Mutations in a minibinder against a Fusobacterium HD domain-containing protein

Target, HD domain-containing protein from Fusobacterium: MSRVNEILIEALKFENGHIRRTQHILKVHSLAKLFAEKLGLDKKALELLEIAAILHDIGIKSCKDKGVNPSLENQLIEVKMILSNFSKKYEISPKEEKEIYFLIENHHNYLDLNNLSHQILIETDLIINIFEKNKEGIEGYREYFRTDIGREILDTL

Starting minibinder: MSEEARFILANIGKLSNEELFELAIKFFPDVKPKIVYYYSKFGPADDEEEQRDFKAQLRELVKEQ

Computed backbone of the complex, before any changes:
């Protein structure tokens, strides 16, 4: 079993049956992998993006368990600890860990960072958030989409 | 603190998350990405706890405006 699949299983267990967050992990991971293959991401970058997609929201439950506001700052504190533990367990190197953390740290940063993995993560996370949440309201999401596949899927929503 | 920030804080308990979102992205374009992120994660949820999470994040963000 690949380390990506083992990390996915552990992330799902960590969410402990939380309906929305468990499904969100599966949806974002699946869509990020699809985008990466469509857009030609290399194998190593794909693996690290999959791990980042699985773990990008993992800090929310930890914040809630500790009774702290799940702000981006607090989520990132929690993610840093969780990712460090995953790195030891699944032999994620310091270089790999830095890339995964960069993607998670920036998944709210919608500027063009000239990084395809980052762009895939922000688009797929936004698409899945829209699917989950009734699509109430906002044309404001469209400006952050830069890939053809992301725009095509957004246009079906 | 700006007049726009004071208005949001004074009305944060009275307005829906959609109304707050629409106002906030109009009032604070420099931090629009953060507002969009928090709304997408928490704002339109059916769960009252997540709805409160959006307001909590917005409150802290707006205090800096």
């Amino acid at each position: 079993m690949s380390r990506v699949n083992e990390i996915l299983i552990e992330a799902l267990k960590f969410e402990n049956g939380h309906i929305r967050r468990t499904q969100h992990i599966l949806k974002v991971h699946s869509l990020a992998k699809l985008f990466a293959e469509k857009l030609g991401l290399d194998k190593k970058a794909l693996e690290l993006l999959e791990i980042a997609a699985i773990l990008h929201d993992i800090g929310i439950k930890s914040c809630k368990d500790k009774g702290v506001n799940p702000s981006l700052e607090n989520q990132l504190i929690e993610v840093k600890m969780i990712l460090s533990n995953f790195s030891k367990k699944y032999e994620i190197s310091p270089k790999e860990e830095k890339e995964i953390y960069f993607l998670i740290e920036n998944h709210h940063n919608y500027l063009d960072l000239n990084n395809l993995s980052h762009q895939i993560l922000i688009e797929t996370d936004l698409i899945i958030n829209i699917f989950e949440k009734n699509k109430e309201g906002i044309e404001g999401y469209r400006e952050y989409f830069r890939t053809d596949i992301g725009r095509e899927i957004l246009d079906t929503l | 603190m700006s007049e726009e920030a004071r208005f949001i804080l004074a009305n944060i308990g009275k307005l829906s998350n959609e109304e707050l979102f629409e106002l906030a992205i109009k009032f604070f374009p420099d931090v629009k990405p953060k507002i969009v992120y928090y709304y997408s994660k928490f704002g339109p949820a059916d769960d009252e706890e997540e709805q409160r999470d959006f307001k909590a994040q917005l409150r802290e963000l707006v205090k800096e405006q």

All structures and binding changes were computational predictions, unconfirmed by measurement.

With the starting design as the baseline, binder mutations Lys41Met (helix 3) and Glu60Lys (helix 4) lowered predicted affinity. Lys41 had formed salt bridges with target Asp57 and Asp125 and hydrogen bonds with target His24 and His56, whereas Glu60 was peripheral. The candidate could not be placed reliably, possibly because uncharged methionine cannot satisfy this acidic site.

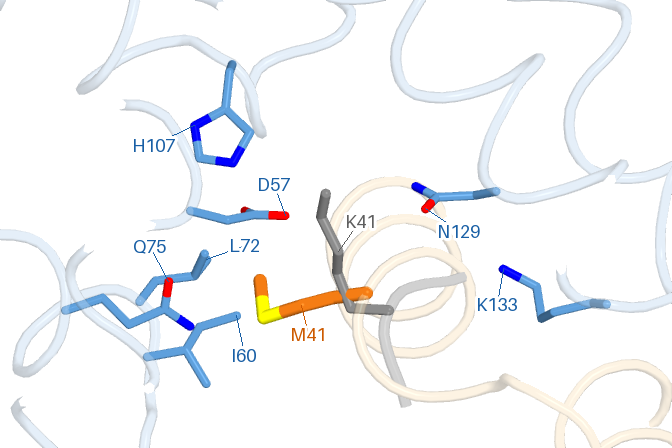
Lys41Met near target Asp57, Ile60 and Asn129, with the old side chain gray, the new one orange and target residues blue. Only one of the repeated predictions is pictured each time, with dashes for its possible hydrogen bonds; only those that persist from model to model count as bonds in the text.

Asn17Leu, Pro33Asp and Tyr39Phe were together predicted to be affinity-enhancing and entered the working design. In helix 3, Asp33 kept proline's packing against target Tyr110 and added a hydrogen bond to target Tyr144. Phe39 rested on target Lys133 and Glu136, where tyrosine had made only glancing contact. Either could have helped; position 17 stayed off the interface.

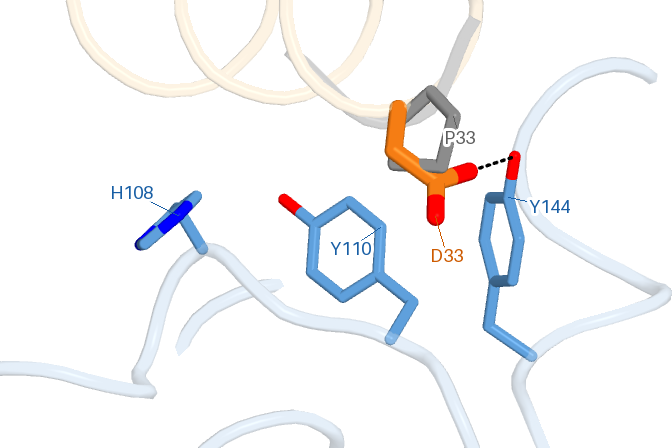
Pro33Asp near target Tyr110 and Tyr144.

Against the working design, the Glu18Gly/Gln57Asn variant won on predicted affinity and was carried forward. Glycine in helix 2 removed a negative charge near target Glu136, plausibly relieving repulsion. In helix 4, the shorter Asn57 traded a hydrogen bond to target Asn69 for one to the target Pro70 backbone, while still bonding to neighboring Ser71.

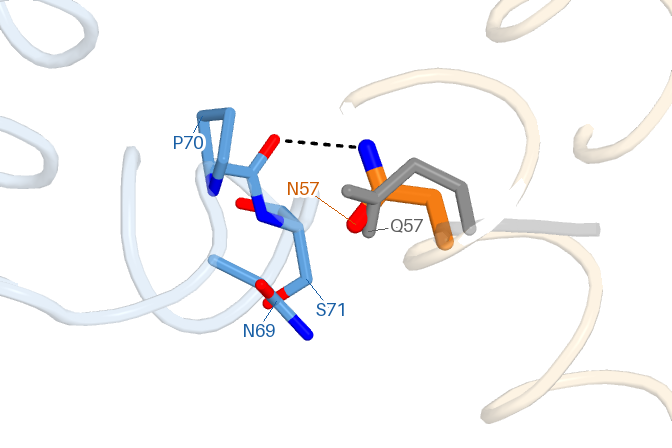
Gln57Asn near target Asn69, Pro70 and Ser71.

As a result of Gly18Glu, Lys32Arg, Tyr38Glu and Phe39Met, predicted affinity decreased sharply. Glu18 found no stable partner. In helix 3, Arg32 kept the salt bridge to target Glu143, but Glu38 lost tyrosine's contacts with target Ser71 and the Leu72 backbone, and Met39 left target Glu136. The lost packing probably outweighed a new hydrogen bond from Arg32 to target Tyr144.

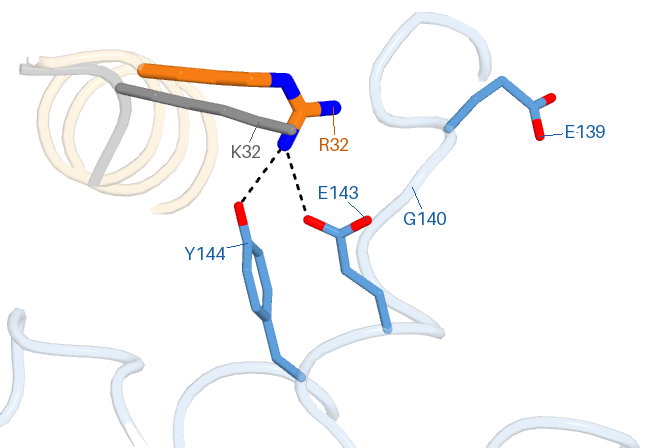
Lys32Arg near target Glu143 and Tyr144.

With Asp33Phe and Tyr38Arg in place, the binder was predicted to fall far short of the working design. Phe33 packed more broadly, across target Asn109 to Leu111, but lacked aspartate's side-chain hydrogen bonds. Arg38 lost the bond to the target Leu72 backbone, and binder Tyr37 lost its bond to target Gln75. Extra packing apparently did not replace these polar contacts.

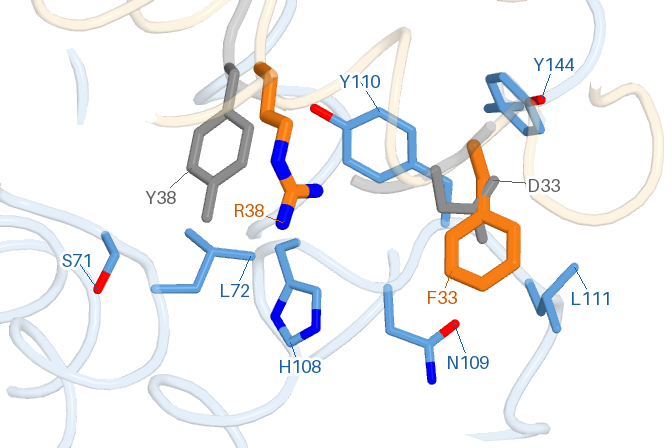
Asp33Phe and Tyr38Arg near target Ser71, Leu72, Tyr110 and Tyr144.

The modelled interaction with the Ala45Ser/Arg52Glu variant was essentially unaffected, and neither mutation was retained. Loop residue 45 only grazed target Lys133 in either form, and residue 52 in helix 4 had no lasting partner, which probably explains the tolerance.

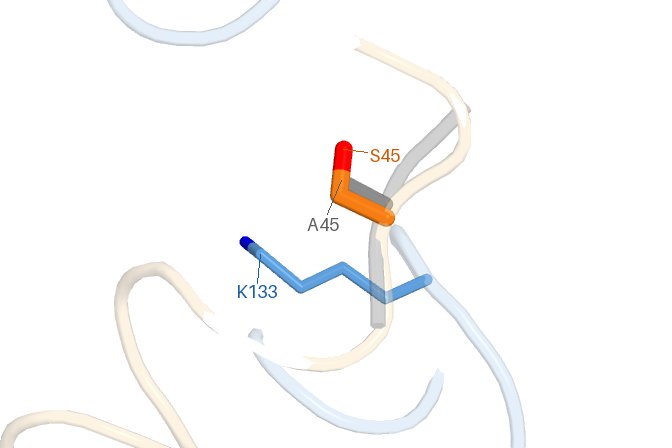
Ala45Ser near target Lys133.

Relative to the working design, Lys41Leu and Glu60Ala lowered predicted affinity. Leucine still packed against target Ile60 but lost the salt bridges and histidine hydrogen bonds, suggesting that hydrophobic contact alone was insufficient here. Ala60 also gave up a hydrogen bond to target Asn69.

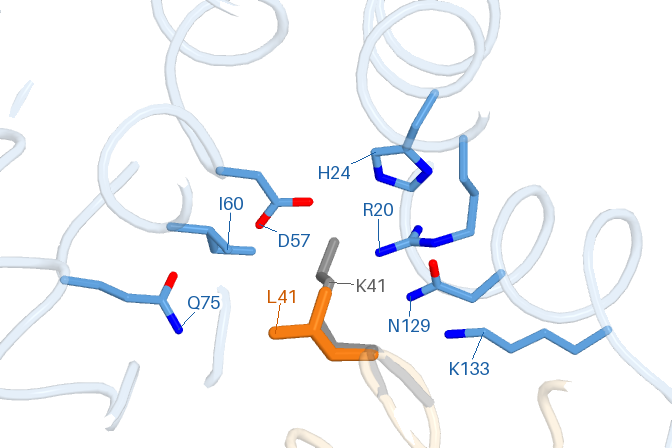
Lys41Leu near target His24, Asp57 and Ile60.

Glu4Asn, Glu50Asp and Gln51Asn were jointly predicted to be affinity-enhancing and joined the working design. Asp50 in helix 4 preserved the salt bridges to target Arg20 and Lys133, while positions 4 and 51 stayed clear of the target. These contacts did not explain the gain, although elsewhere binder Lys34 and Tyr37 settled against target Leu72, and binder Glu49 bonded to target His18.

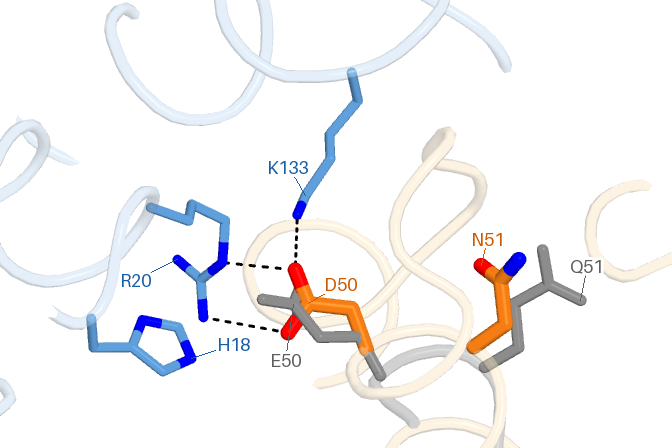
Glu50Asp and Gln51Asn near target His18, Arg20 and Lys133.

The Ser40Gln/Lys41Ile/Pro44Gln/Ala56Gln variant lost heavily on predicted affinity. At the end of helix 3, the larger Gln40 lost serine's hydrogen bond to target Asn129, and Ile41 lost the pairing with target Asp57 and Asp125. Loop residue Gln44 shifted to target Arg20 and Glu132, while position 56 remained marginal. Disruption of the polar center was the likeliest cause.

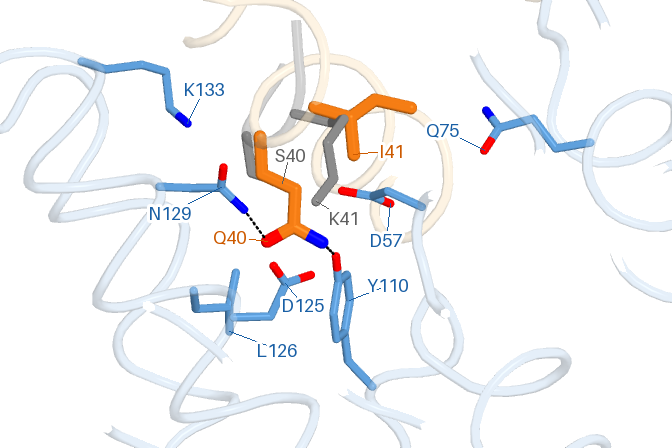
Ser40Gln and Lys41Ile near target Asp57, Asp125 and Asn129.

Following Ser16Arg, Tyr37Ile and Asp53Asn, computed affinity decreased steeply. Tyr37 in helix 3 had packed among target Leu72, His107 and His108 and hydrogen-bonded to target Gln75 and His107; isoleucine, shorter and lacking a hydroxyl, reached only His108. Neutral Asn53 in helix 4 lost the salt bridge to target Lys64. A new bridge from loop residue Arg16 to target Glu136 evidently did not compensate.

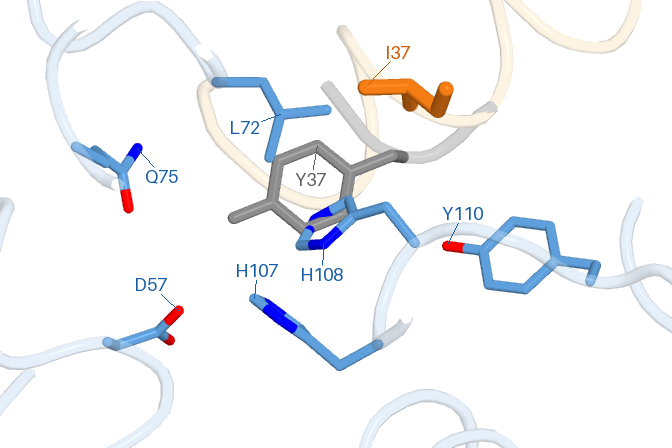
Tyr37Ile near target Leu72, Gln75, His107 and His108.

With Gly18Arg, Tyr37Leu and Lys41Ser, the binder was expected to underperform the working design by a wide margin. Leu37 retained packing against target Leu72 and His108 but none of tyrosine's hydrogen bonds. Ser41 was neither long nor charged, and lost the target aspartates. Arg18 made no persistent contact, so the helix 3 losses probably dominated.

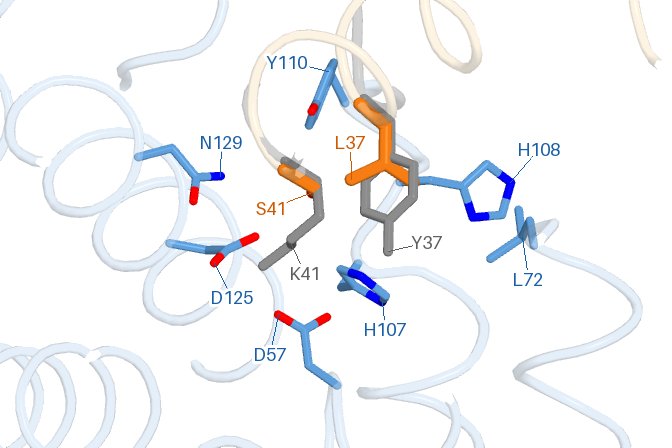
Lys41Ser and Tyr37Leu near target Asp57, Leu72, His107 and Asp125.

With Asp33Glu, Val36Leu and Phe42Met, all in helix 3, the modelled interaction suffered. Glu33 and Leu36 both lost packing against target Tyr110, and Met42 left the nonpolar patch of target Ile60 and Pro70. These conservative exchanges may have disturbed a close fit, since hydrogen bonds from binder Ser40 and Lys41 also disappeared.

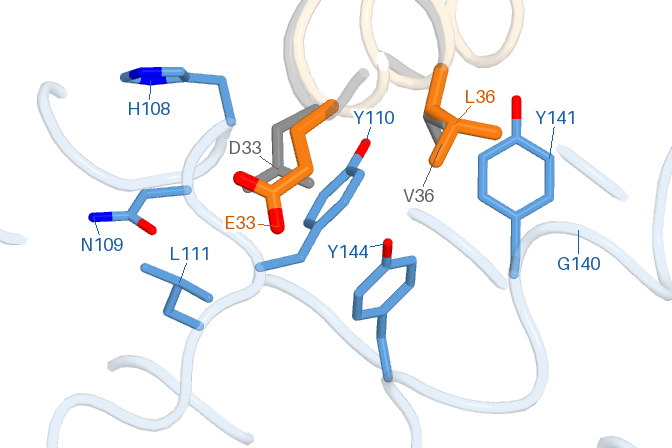
Val36Leu and Asp33Glu near target Tyr110, Tyr141 and Tyr144.

Leu15Met, Gly18Val and Pro44Gly kept predicted affinity near baseline and were not adopted. Val18 gained packing against target Glu136, while Gly44 lost proline's packing against target Asn134 and Glu136, so the effects may have cancelled. Loop residue 15 remained outside the interface.

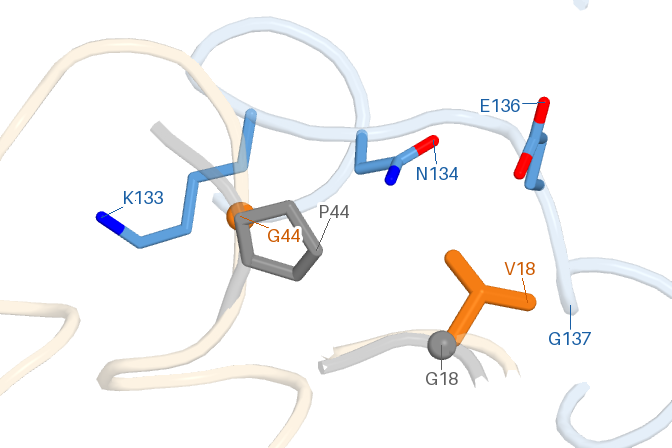
Pro44Gly and Gly18Val near target Asn134, Glu136 and Gly137.

Glu22Ser, Ser40Asn, Lys41Tyr and Asp47Asn were collectively predicted to be strongly affinity-reducing. Tyr41 occupied the lysine site and hydrogen-bonded to target Asp57 but could form no salt bridges. Asn40 moved its hydrogen bond from target Asn129 to target Tyr141, and positions 22 and 47 lacked regular contacts. Filling the site seemed no substitute for a positive charge.

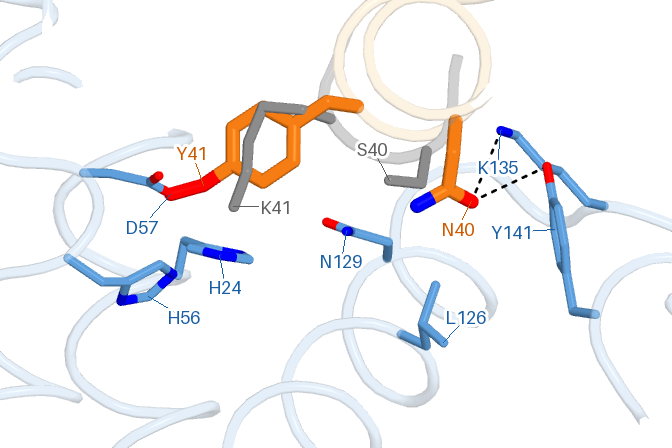
Lys41Tyr and Ser40Asn near target His24, Asp57, Asn129 and Tyr141.

Against the working design, the Phe27Lys/Asp33His/Phe39Tyr/Glu64Lys variant lost on predicted affinity. His33 moved from target Tyr110 to target His108, and Tyr39 only brushed target Glu136, either of which may have loosened the fit. Lys64 in helix 4 paired with target Glu73, but binder Lys34 lost that same partner. Position 27 lay away from the target.

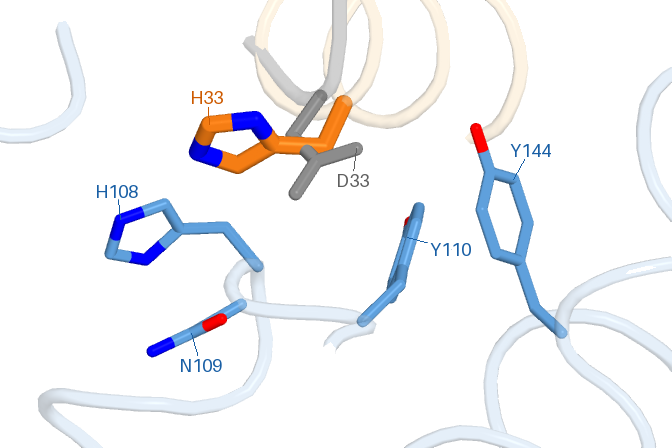
Asp33His near target His108 and Tyr110.

As a result of Gly18Val, Asp33Gln, Phe39Val and Pro44Gly, predicted affinity increased, and the candidate became the working design. Gln33 kept the packing against target Tyr110 and hydrogen-bonded to its backbone. Val18, Val39 and the unchanged binder Phe21 gathered around target Ile138, while the backbones of binder residues 39, 40 and 43 bonded to target Lys135. Gly44 made little contact. Because Gly18Val and Pro44Gly had earlier tied alongside Leu15Met, the gain plausibly required Gln33, Val39 or both.

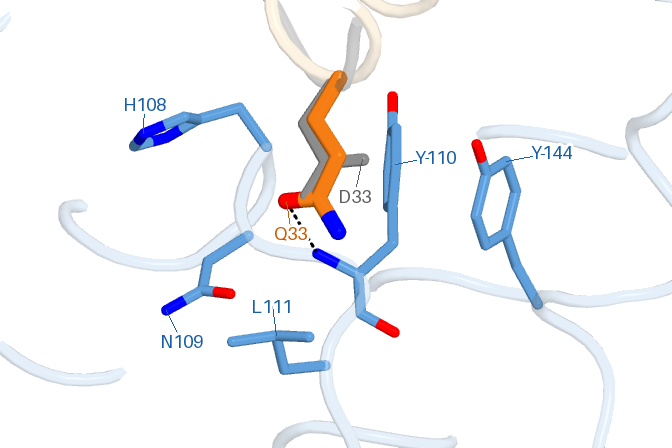
Asp33Gln near target Tyr110 and Tyr144.

This candidate was the best overall, with a confidently modelled interface and far higher predicted affinity than the start. It carried Glu4Asn, Asn17Leu, Glu18Val, Pro33Gln, Tyr39Val, Pro44Gly, Glu50Asp, Gln51Asn and Gln57Asn.

Final minibinder: MSENARFILANIGKLSLVELFELAIKFFPDVKQKIVYYVSKFGGADDEEDNRDFKANLRELVKEQ

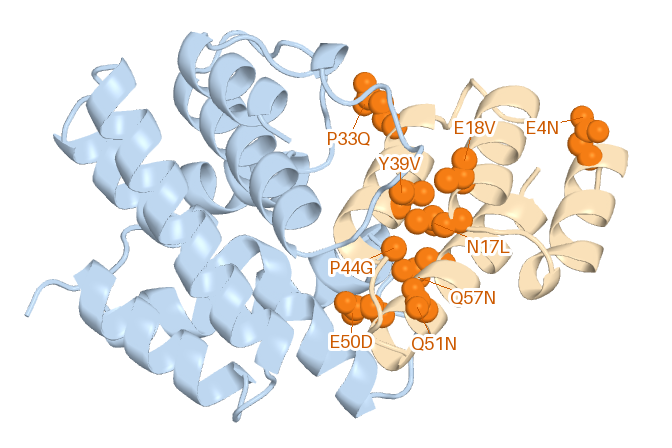
The final complex, with the target pale blue, the binder pale orange and side chains differing from the start as orange spheres.

Although no mutation was tested alone, the predictions favored an interface centered on binder helix 3. They preferred a long, positive Lys41 for target Asp57 and Asp125, a small, polar Ser40 for target Asn129, and the ring and hydroxyl of Tyr37 for target His107, His108 and Gln75. Around these, they favored Val36 against target Tyr110, Tyr38 against target Ser71 and Leu72, and Phe42 against target Ile60 and Pro70. Position 33 did best with glutamine or aspartate beside target Tyr110, and positions 18 and 39 with compact hydrophobic side chains near target Ile138.

At the edges, the favored design paired binder Lys32 and Lys34 with target Glu143 and Glu73, and binder Glu49, Asp50 and Asp53 with the basic surface of target Arg20, Arg21 and Lys64, while binder Asn57 bonded to the target backbone. The predictions argued against uncharged residues at 41, aliphatic residues at 37, larger residues at 40, charged residues at 38 and glutamate at 18.